A nanobody against a DUF3224 domain-containing protein from Terriglobus roseus

The starting design was a nanobody of 116 residues that lay across the strands of its target, a DUF3224 domain-containing protein from Terriglobus roseus, and reached into the adjoining loops. All structures and binding effects described here were computed rather than measured.

Target sequence: MLLFRMTAFLMLALPIHAFSQSVVSASETAKPGFERTAKMHATGTFQVSVKPAEASEIGKAAGLGRMTIDKVWSGGIEGTSKGEMTTSAVGSAMAYVALETMNVKIDGKSGTFVFSHKATMDSTDPKTGVMDIAVLPNTGTGELKGIEGSLQITIDKSGHSYDFTYTLPAK

Starting nanobody: QVQLVESGGGLVQPGGRLRLSCAASGFTFSPLAMQWYRQSPGTERELVAAINILTDTTDYGDSVKGRFTISRDNAKTTVYLEMNSLKPEDTATYYCSAWTPSGIYWGRGTQVTVSS

Predicted starting complex, target first:
């Protein structure tokens, strides 16, 4: 089986209407060893359970809380994830960090990887809030080896939806 | 569907007291913190009181320390604000909020009017 670099010399000239790139594999021209797919999007919903958990003695002494995360993913991401969260809430300031292990299929590719979470908010100025959820580099396994990306979550009447923007190494 | 519903507001004389309640429903998981804010027309919302749901620690705005107390009911995810020694400056719409890992939620508010 011959491996060809996925070099997309045409990406610069082929515009058009926002052709859906969800199924089109294209890449920017790159130096050898740095080729990646074009950015892809996996969208869908998840069901989530976030529960309080007993913090460590040091965590309690530091005024930190602990929670667990359990999700079931539907749509472009299918499968489950589990994680742990360390929390702080002082006055109007709130933060959490988390690590979440994904065991999923994404657009037909199966594997595992880790999301890292950083979320901060000050309720006196909510516009300064940050929610940064990204693939922890080099944690992908199986068909997801080398995955990189970031997750956007939207919450509305129907629940939690997501847009996961990701890339994989080119073959 | 997530809802925060405030109640207990009204008209009270200076020096009076009120107890506000915030009933939370429709959450798929516990909030990390719940808070009371207030806003007068033409001003930004200000923090009145906060409670960390995981540690039960509390915090208060400087103008209400010693007069207001935040508390909660573990069984019902309900948060209260006991307001004592009310002043005309406490006149505002009072909002409940809940911070969860998925974001911040706000109630519609309840009016408190302290009329001399």
């Amino acid at each position: 089986m011959l491996l060809f670099r996925m070099t997309a010399f045409l990406m610069l000239a082929l515009p058009i209407h926002a052709f859906s790139q969800s199924v089109v594999s294209a890449s920017e021209t790159a130096k050898p060893g740095f080729e990646r797919t074009a950015k892809m999007h996996a969208t869908g919903t998840f069901q989530v359970s976030v529960k309080p958990a007993e913090a460590s003695e040091i965590g309690k002494a530091a005024g930190l809380g602990r929670m667990t995360i359990d999700k079931v993913w539907s749509g472009g991401i299918e499968g489950t994830s589990k994680g742990e969260m360390t929390t702080s809430a002082v006055g109007s300031a709130m933060a959490y960090v988390a690590l979440e292990t994904m065991n999923v299929k994404i657009d037909g590719k199966s594997g595992t990887f880790v999301f890292s979470h950083k979320a901060t908010m000050d309720s006196t100025d909510p516009k300064t809030g940050v929610m940064d959820i990204a693939v922890l580099p080099n944690t992908g396994t199986g068909e997801l080896k080398g995955i990189e990306g970031s997750l956007q979550i939207t919450i509305d009447k129907s629940g939690h939806s997501y847009d996961f923007t990701y890339t994989l190494p080119a073959k | 569907q997530v809802q925060l519903v405030e109640s207990g507001g009204g008209l009270v004389q200076p020096g009076g007291r009120l107890r506000l309640s915030c009933a939370a429903s429709g959450f798929t998981f516990s909030p990390l913190a719940m808070q009371w804010y207030r806003q007068s027309p033409g001003t930004e919302r200000e923090l009145v009181a906060a409670i960390n749901i995981l540690t039960d620690t509390t915090d208060y705005g400087d103008s209400v320390k010693g007069r207001f107390t935040i508390s909660r009911d573990n069984a019902k995810t309900t948060v209260y604000l006991e307001m004592n020694s009310l002043k005309p400056e406490d006149t505002a719409t009072y909002y409940c909020s809940a911070w969860t890992p998925s974001g911040i939620y706000w109630g519609r508010g309840t009016q408190v009017t302290v009329s001399s």

Numbering runs sequentially along each chain and follows no antibody scheme. In the binder's CDR1, Phe29, Ser30 and Leu32 covered a largely nonpolar target surface that included Val50, Pro52 and Met67. CDR2 extended from target Pro52 to the loop at Gly91, while Trp99 of CDR3 rested on target Met94 and Met121. Each variant was made from, and compared with, the working design, meaning the best one so far.

S30G, in CDR1, seemed to diminish predicted affinity. The serine had rested on target Pro52, and with glycine the binder could not be placed with confidence. Removing the side chain may have cost that contact and loosened the loop.

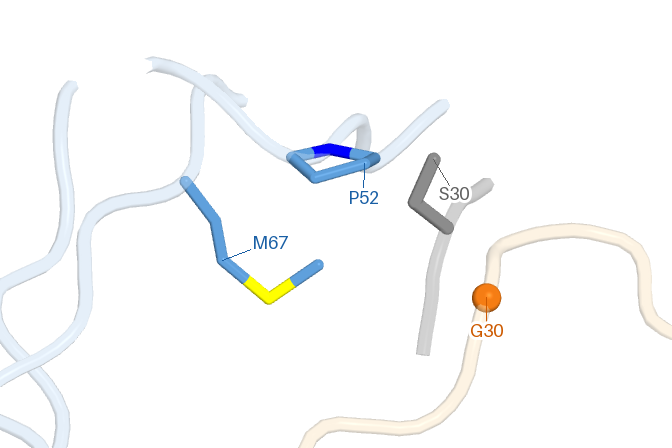
S30G beside target Pro52 and Met67, with the old side chain in gray, the new residue in orange and target residues in blue. In every panel, a dashed line is a polar contact in that particular model; only those that persist from model to model count as bonds in the text.

The computed outcome of S102I, in CDR3, was essentially no change in binding. Serine and isoleucine both lay against target Ile155 and His160, so the added nonpolar bulk found no new partner. The working design kept serine.

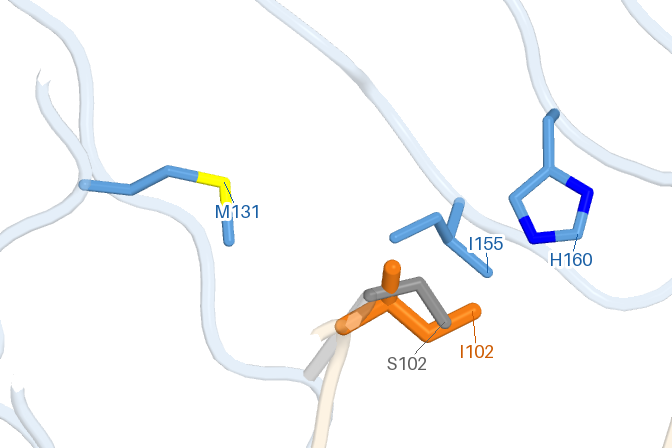
S102I with target Met131, Ile155 and His160.

With L32D, in CDR1, predicted affinity worsened. Leucine had covered Met67 and Thr87 on the target's strands, and the aspartate variant gave no reliable pose. A carboxylate is costly to strip of water, and this patch probably offered little in return.

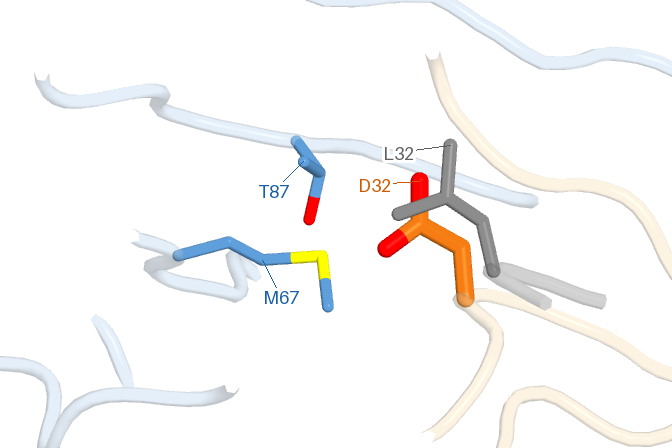
L32D with target Met67 and Thr87.

D59E, in CDR2, appeared to weaken modelled binding. Aspartate had sat against Gly91 in a target loop, whereas the placement with glutamate was uncertain. The longer side chain carried the same charge, which may have been awkward to accommodate so near the target's backbone.

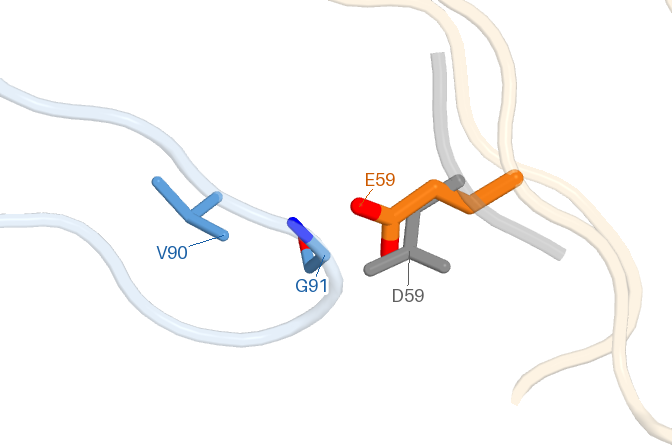
D59E with target Val90 and Gly91.

The predicted outcome of T28L, in CDR1, was a loss of affinity. Threonine had only grazed target Val48 and Ser49, yet leucine left the binder without a dependable pose. So light an original contact did not explain the loss.

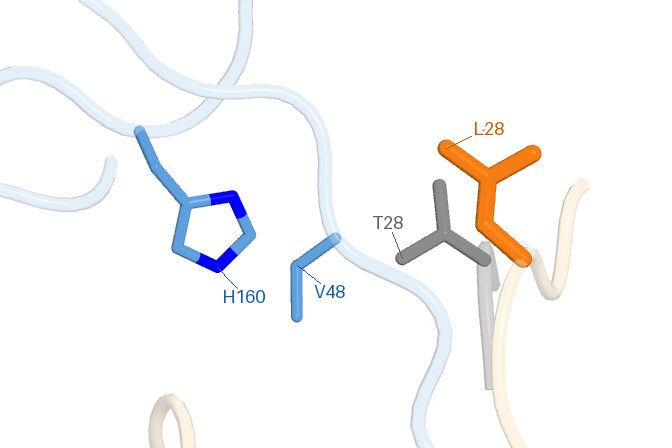
T28L with target Val48 and His160.

With T28V, expected affinity was roughly maintained. Valine exchanged the glancing contacts with target Val48 and Ser49 for packing against His160. Unlike leucine, it shares threonine's size and branching near the backbone, which suggested that shape mattered here. Threonine stayed in the working design.

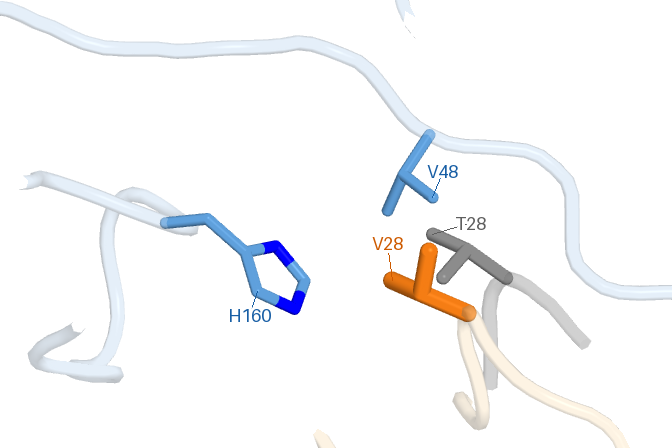
T28V with target Val48 and His160.

L32Y seemed to lower computed affinity. Where leucine had fitted against target Met67 and Thr87, tyrosine yielded no convincing arrangement. Taken with the aspartate variant, this suggested a site that suited neither a charge nor a large ring with a polar tip.

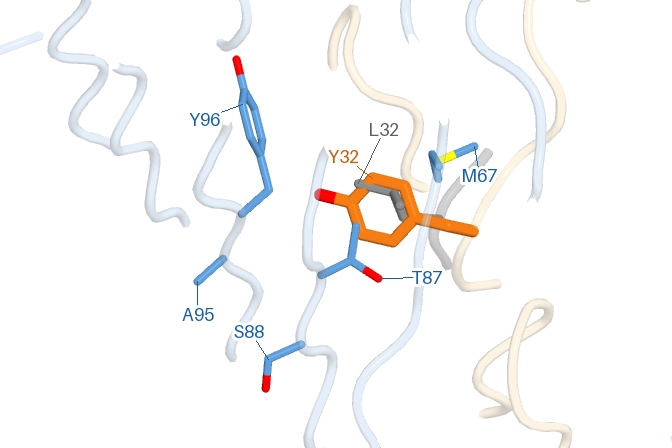
L32Y with target Met67, Thr87, Ser88, Ala95 and Tyr96.

The outcome of D59I was a large improvement in predicted binding, and this variant became the working design. Isoleucine kept the contact with target Gly91 and added Ser92. An uncharged side chain can plausibly lie on this loop without the desolvation cost of aspartate or glutamate.

The whole binder also shifted. Its Thr28 gained a hydrogen bond to the backbone of target Val48, its Phe29 reached target Ser49, and its Leu32 met target Tyr96. Meanwhile binder Tyr37 lost its hydrogen bond to target Ser123, and binder Leu47 and Ala50 left Gly91. Some of the gain may therefore have come from the new seating.

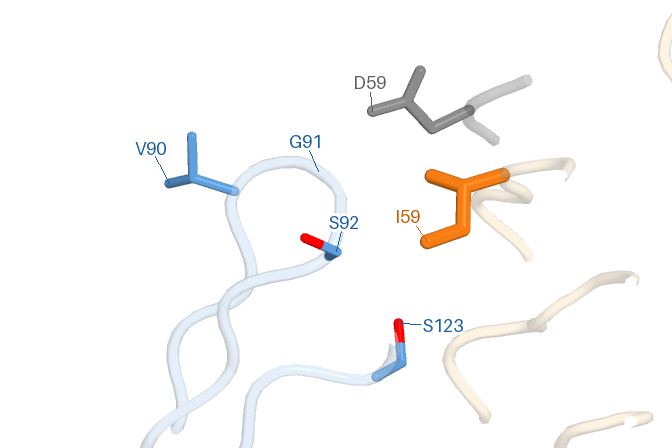
D59I with target Val90, Gly91, Ser92 and Ser123.

With F29D, in CDR1, predicted affinity improved, and the change was carried forward. Phenylalanine had lain against target Val48, Ser49, Val50 and His160. Aspartate still touched both valines and formed a hydrogen bond to the histidine. Beside it, the backbone of binder Thr28 paired with that of target Val50, and binder Ser30 gained a hydrogen bond to the same backbone. Replacing the ring seemingly let CDR1 settle along the strand. In exchange, binder Ser30 left target Pro52, and target His160 lost its packing with binder Ser102 and its hydrogen bond with binder Tyr105.

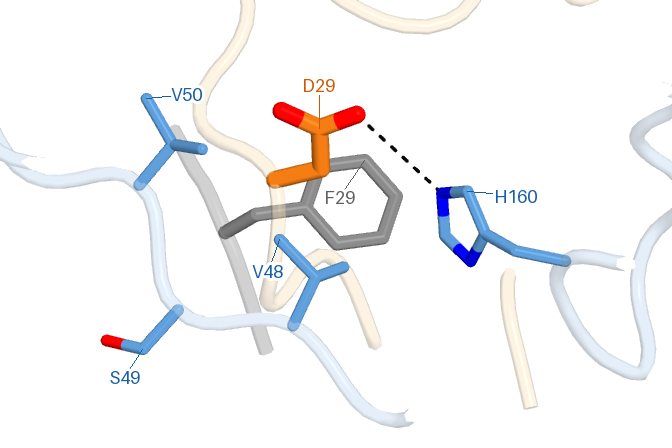
F29D with target Val48, Ser49, Val50 and His160.

W99M, in CDR3, appeared to diminish modelled affinity sharply. Tryptophan had spanned target Met94, Ala95, Tyr96, Ala119 and Met121. Methionine kept the two target methionines but otherwise met Ser92 and Asp122, and the binder moved. Its Thr28 and Asp29 lost their hydrogen bonds to target Val48 and His160, respectively, and new contacts, including a bond from binder Gln35 to the backbone of target Gly91, did not compensate. The broad, rigid indole probably anchored the pose in a way that a slender, flexible chain could not.

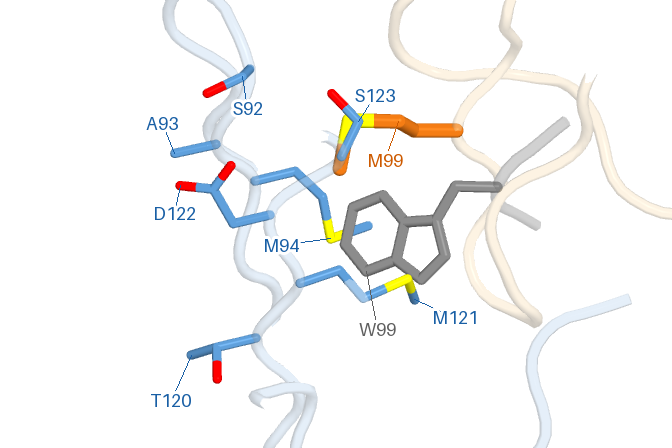
W99M with target residues including Ser92, Met94, Met121 and Asp122.

The computed outcome of D29S was a loss of affinity. Serine formed hydrogen bonds to the backbone of target Val48 and Val50, but lacked aspartate's bond to His160. Binder Thr28 and Ser30 each lost a hydrogen bond to Val50, although Ser30 regained target Pro52. The serine's own bonds apparently came at its neighbours' expense, so small size alone did not account for the benefit of aspartate.

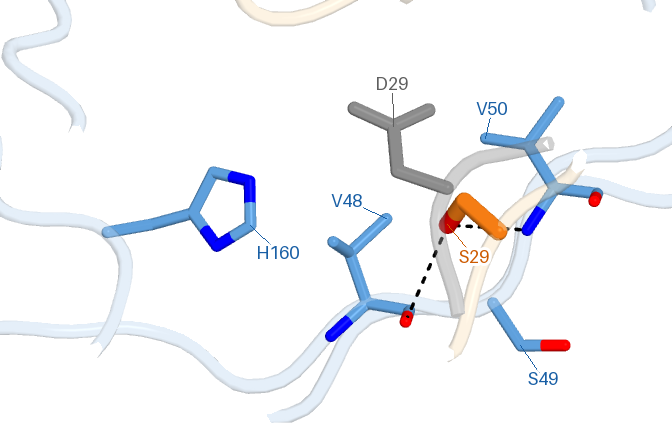
D29S with target Val48, Ser49, Val50 and His160.

With N52S and L54F made together in CDR2, predicted affinity improved, and both entered the working design. Binder residue 52 only brushed target Ala89, before and after. Phenylalanine at 54 retained leucine's contacts with target Pro52, Gly65 and Thr87 and extended to Arg66 and Met67, while binder Ile104 gained contact with target Met121. A glycine in a strand leaves room for a flat ring, which made Phe54 a plausible contributor, but neither change was tested alone.

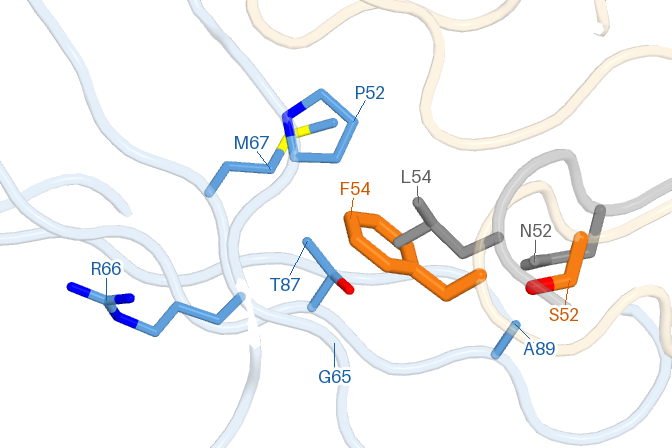
N52S and L54F with target Pro52, Gly65, Arg66, Met67, Thr87 and Ala89.

L32W in CDR1, combined with Y105I in CDR3, seemed to reduce expected affinity greatly. Leucine had touched target Met67, Thr87 and Tyr96, whereas tryptophan kept only Thr87. Binder residue 105 met target Ile155 in either form. Elsewhere, binder Ser102 gained Ile155 and binder Phe54 lost target Arg66. A poor fit for a large ring at 32 would agree with the tyrosine variant, though the loss could not be assigned to either change alone.

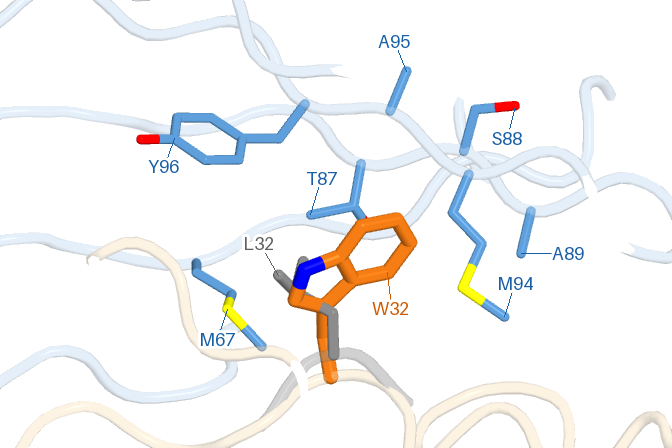
L32W with target residues including Met67, Thr87, Met94 and Tyr96.

The predicted outcome of L32I was no appreciable change in binding. Isoleucine held target Thr87 and Tyr96 while giving up Met67. The site appeared to tolerate different branching in a nonpolar side chain of the same size. Leucine was retained.

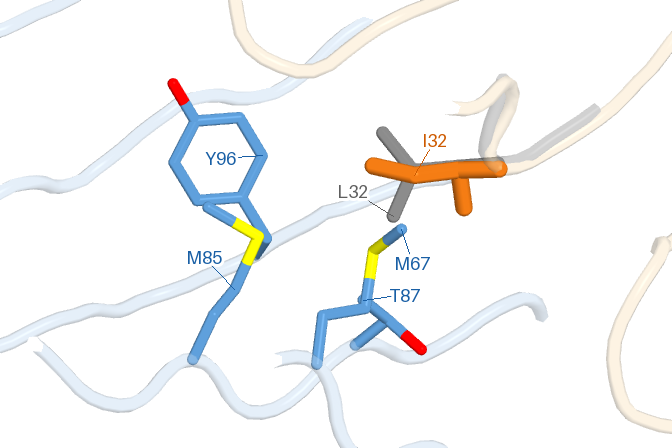
L32I with target Met67, Met85, Thr87 and Tyr96.

With S30I, modelled affinity worsened. Isoleucine preserved the backbone pairing with target Val50 and the contact that serine now made with Pro52, and it also reached Met67. It could not, however, replace the serine hydroxyl's hydrogen bond to the Val50 backbone. Glycine had lacked that hydroxyl too, and the bond was probably worth more than the extra nonpolar contact.

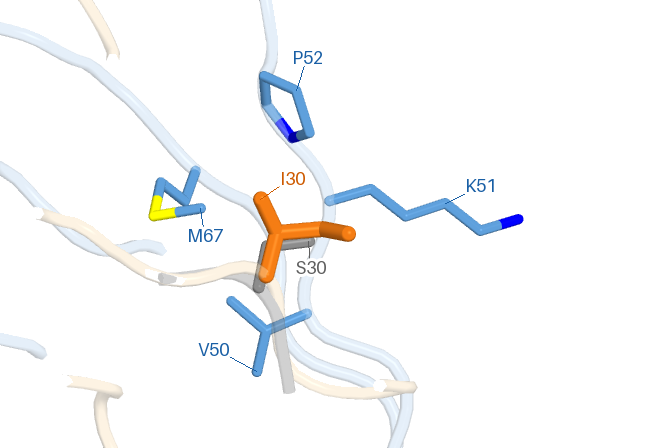
S30I with target Val50, Lys51, Pro52 and Met67.

The best design overall carried F29D, N52S, L54F and D59I. It was predicted to bind far better than the starting nanobody, and its interface was modelled with confidence.

Final nanobody: QVQLVESGGGLVQPGGRLRLSCAASGFTDSPLAMQWYRQSPGTERELVAAISIFTDTTIYGDSVKGRFTISRDNAKTTVYLEMNSLKPEDTATYYCSAWTPSGIYWGRGTQVTVSS

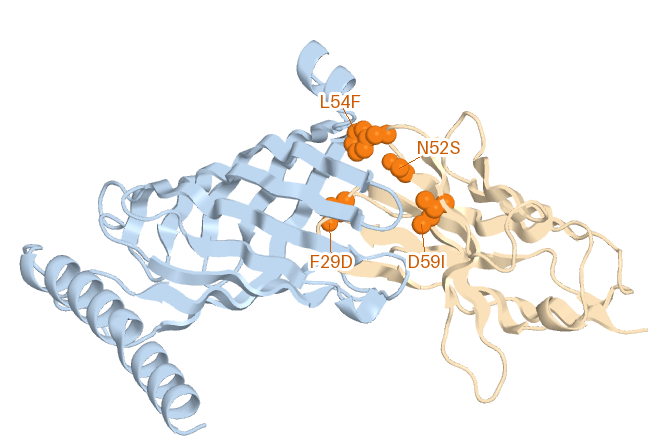
The final complex, with the target in pale blue, the binder in pale orange and side chains that differ from the start as orange spheres.

Against this target, the predictions favored a binder that joined hydrogen bonding along one strand to nonpolar cover of the neighbouring strands. Compact residues suited binder positions 28 to 30, alongside target Val48 and Val50: threonine at 28, aspartate at 29 and serine at 30. Valine was tolerated at 28 but was tried only in the starting pose. In the final model, target His160 bonded to binder Ser102 instead of Asp29, so the backbone pairing looked the more durable feature.

Over the strands, the predictions favored a medium aliphatic side chain at binder position 32, facing target Thr87 and Tyr96, and tryptophan at 99, across target Met94, Tyr96 and Met121. They also favored phenylalanine at 54, introduced with serine at 52, and strongly favored isoleucine at 59 against the target's Gly91 and Ser92. They argued against acids at 32 or 59, large rings at 32, leucine at 28, serine in place of aspartate at 29, loss of the hydroxyl at 30, and exchanging the tryptophan at 99 for methionine.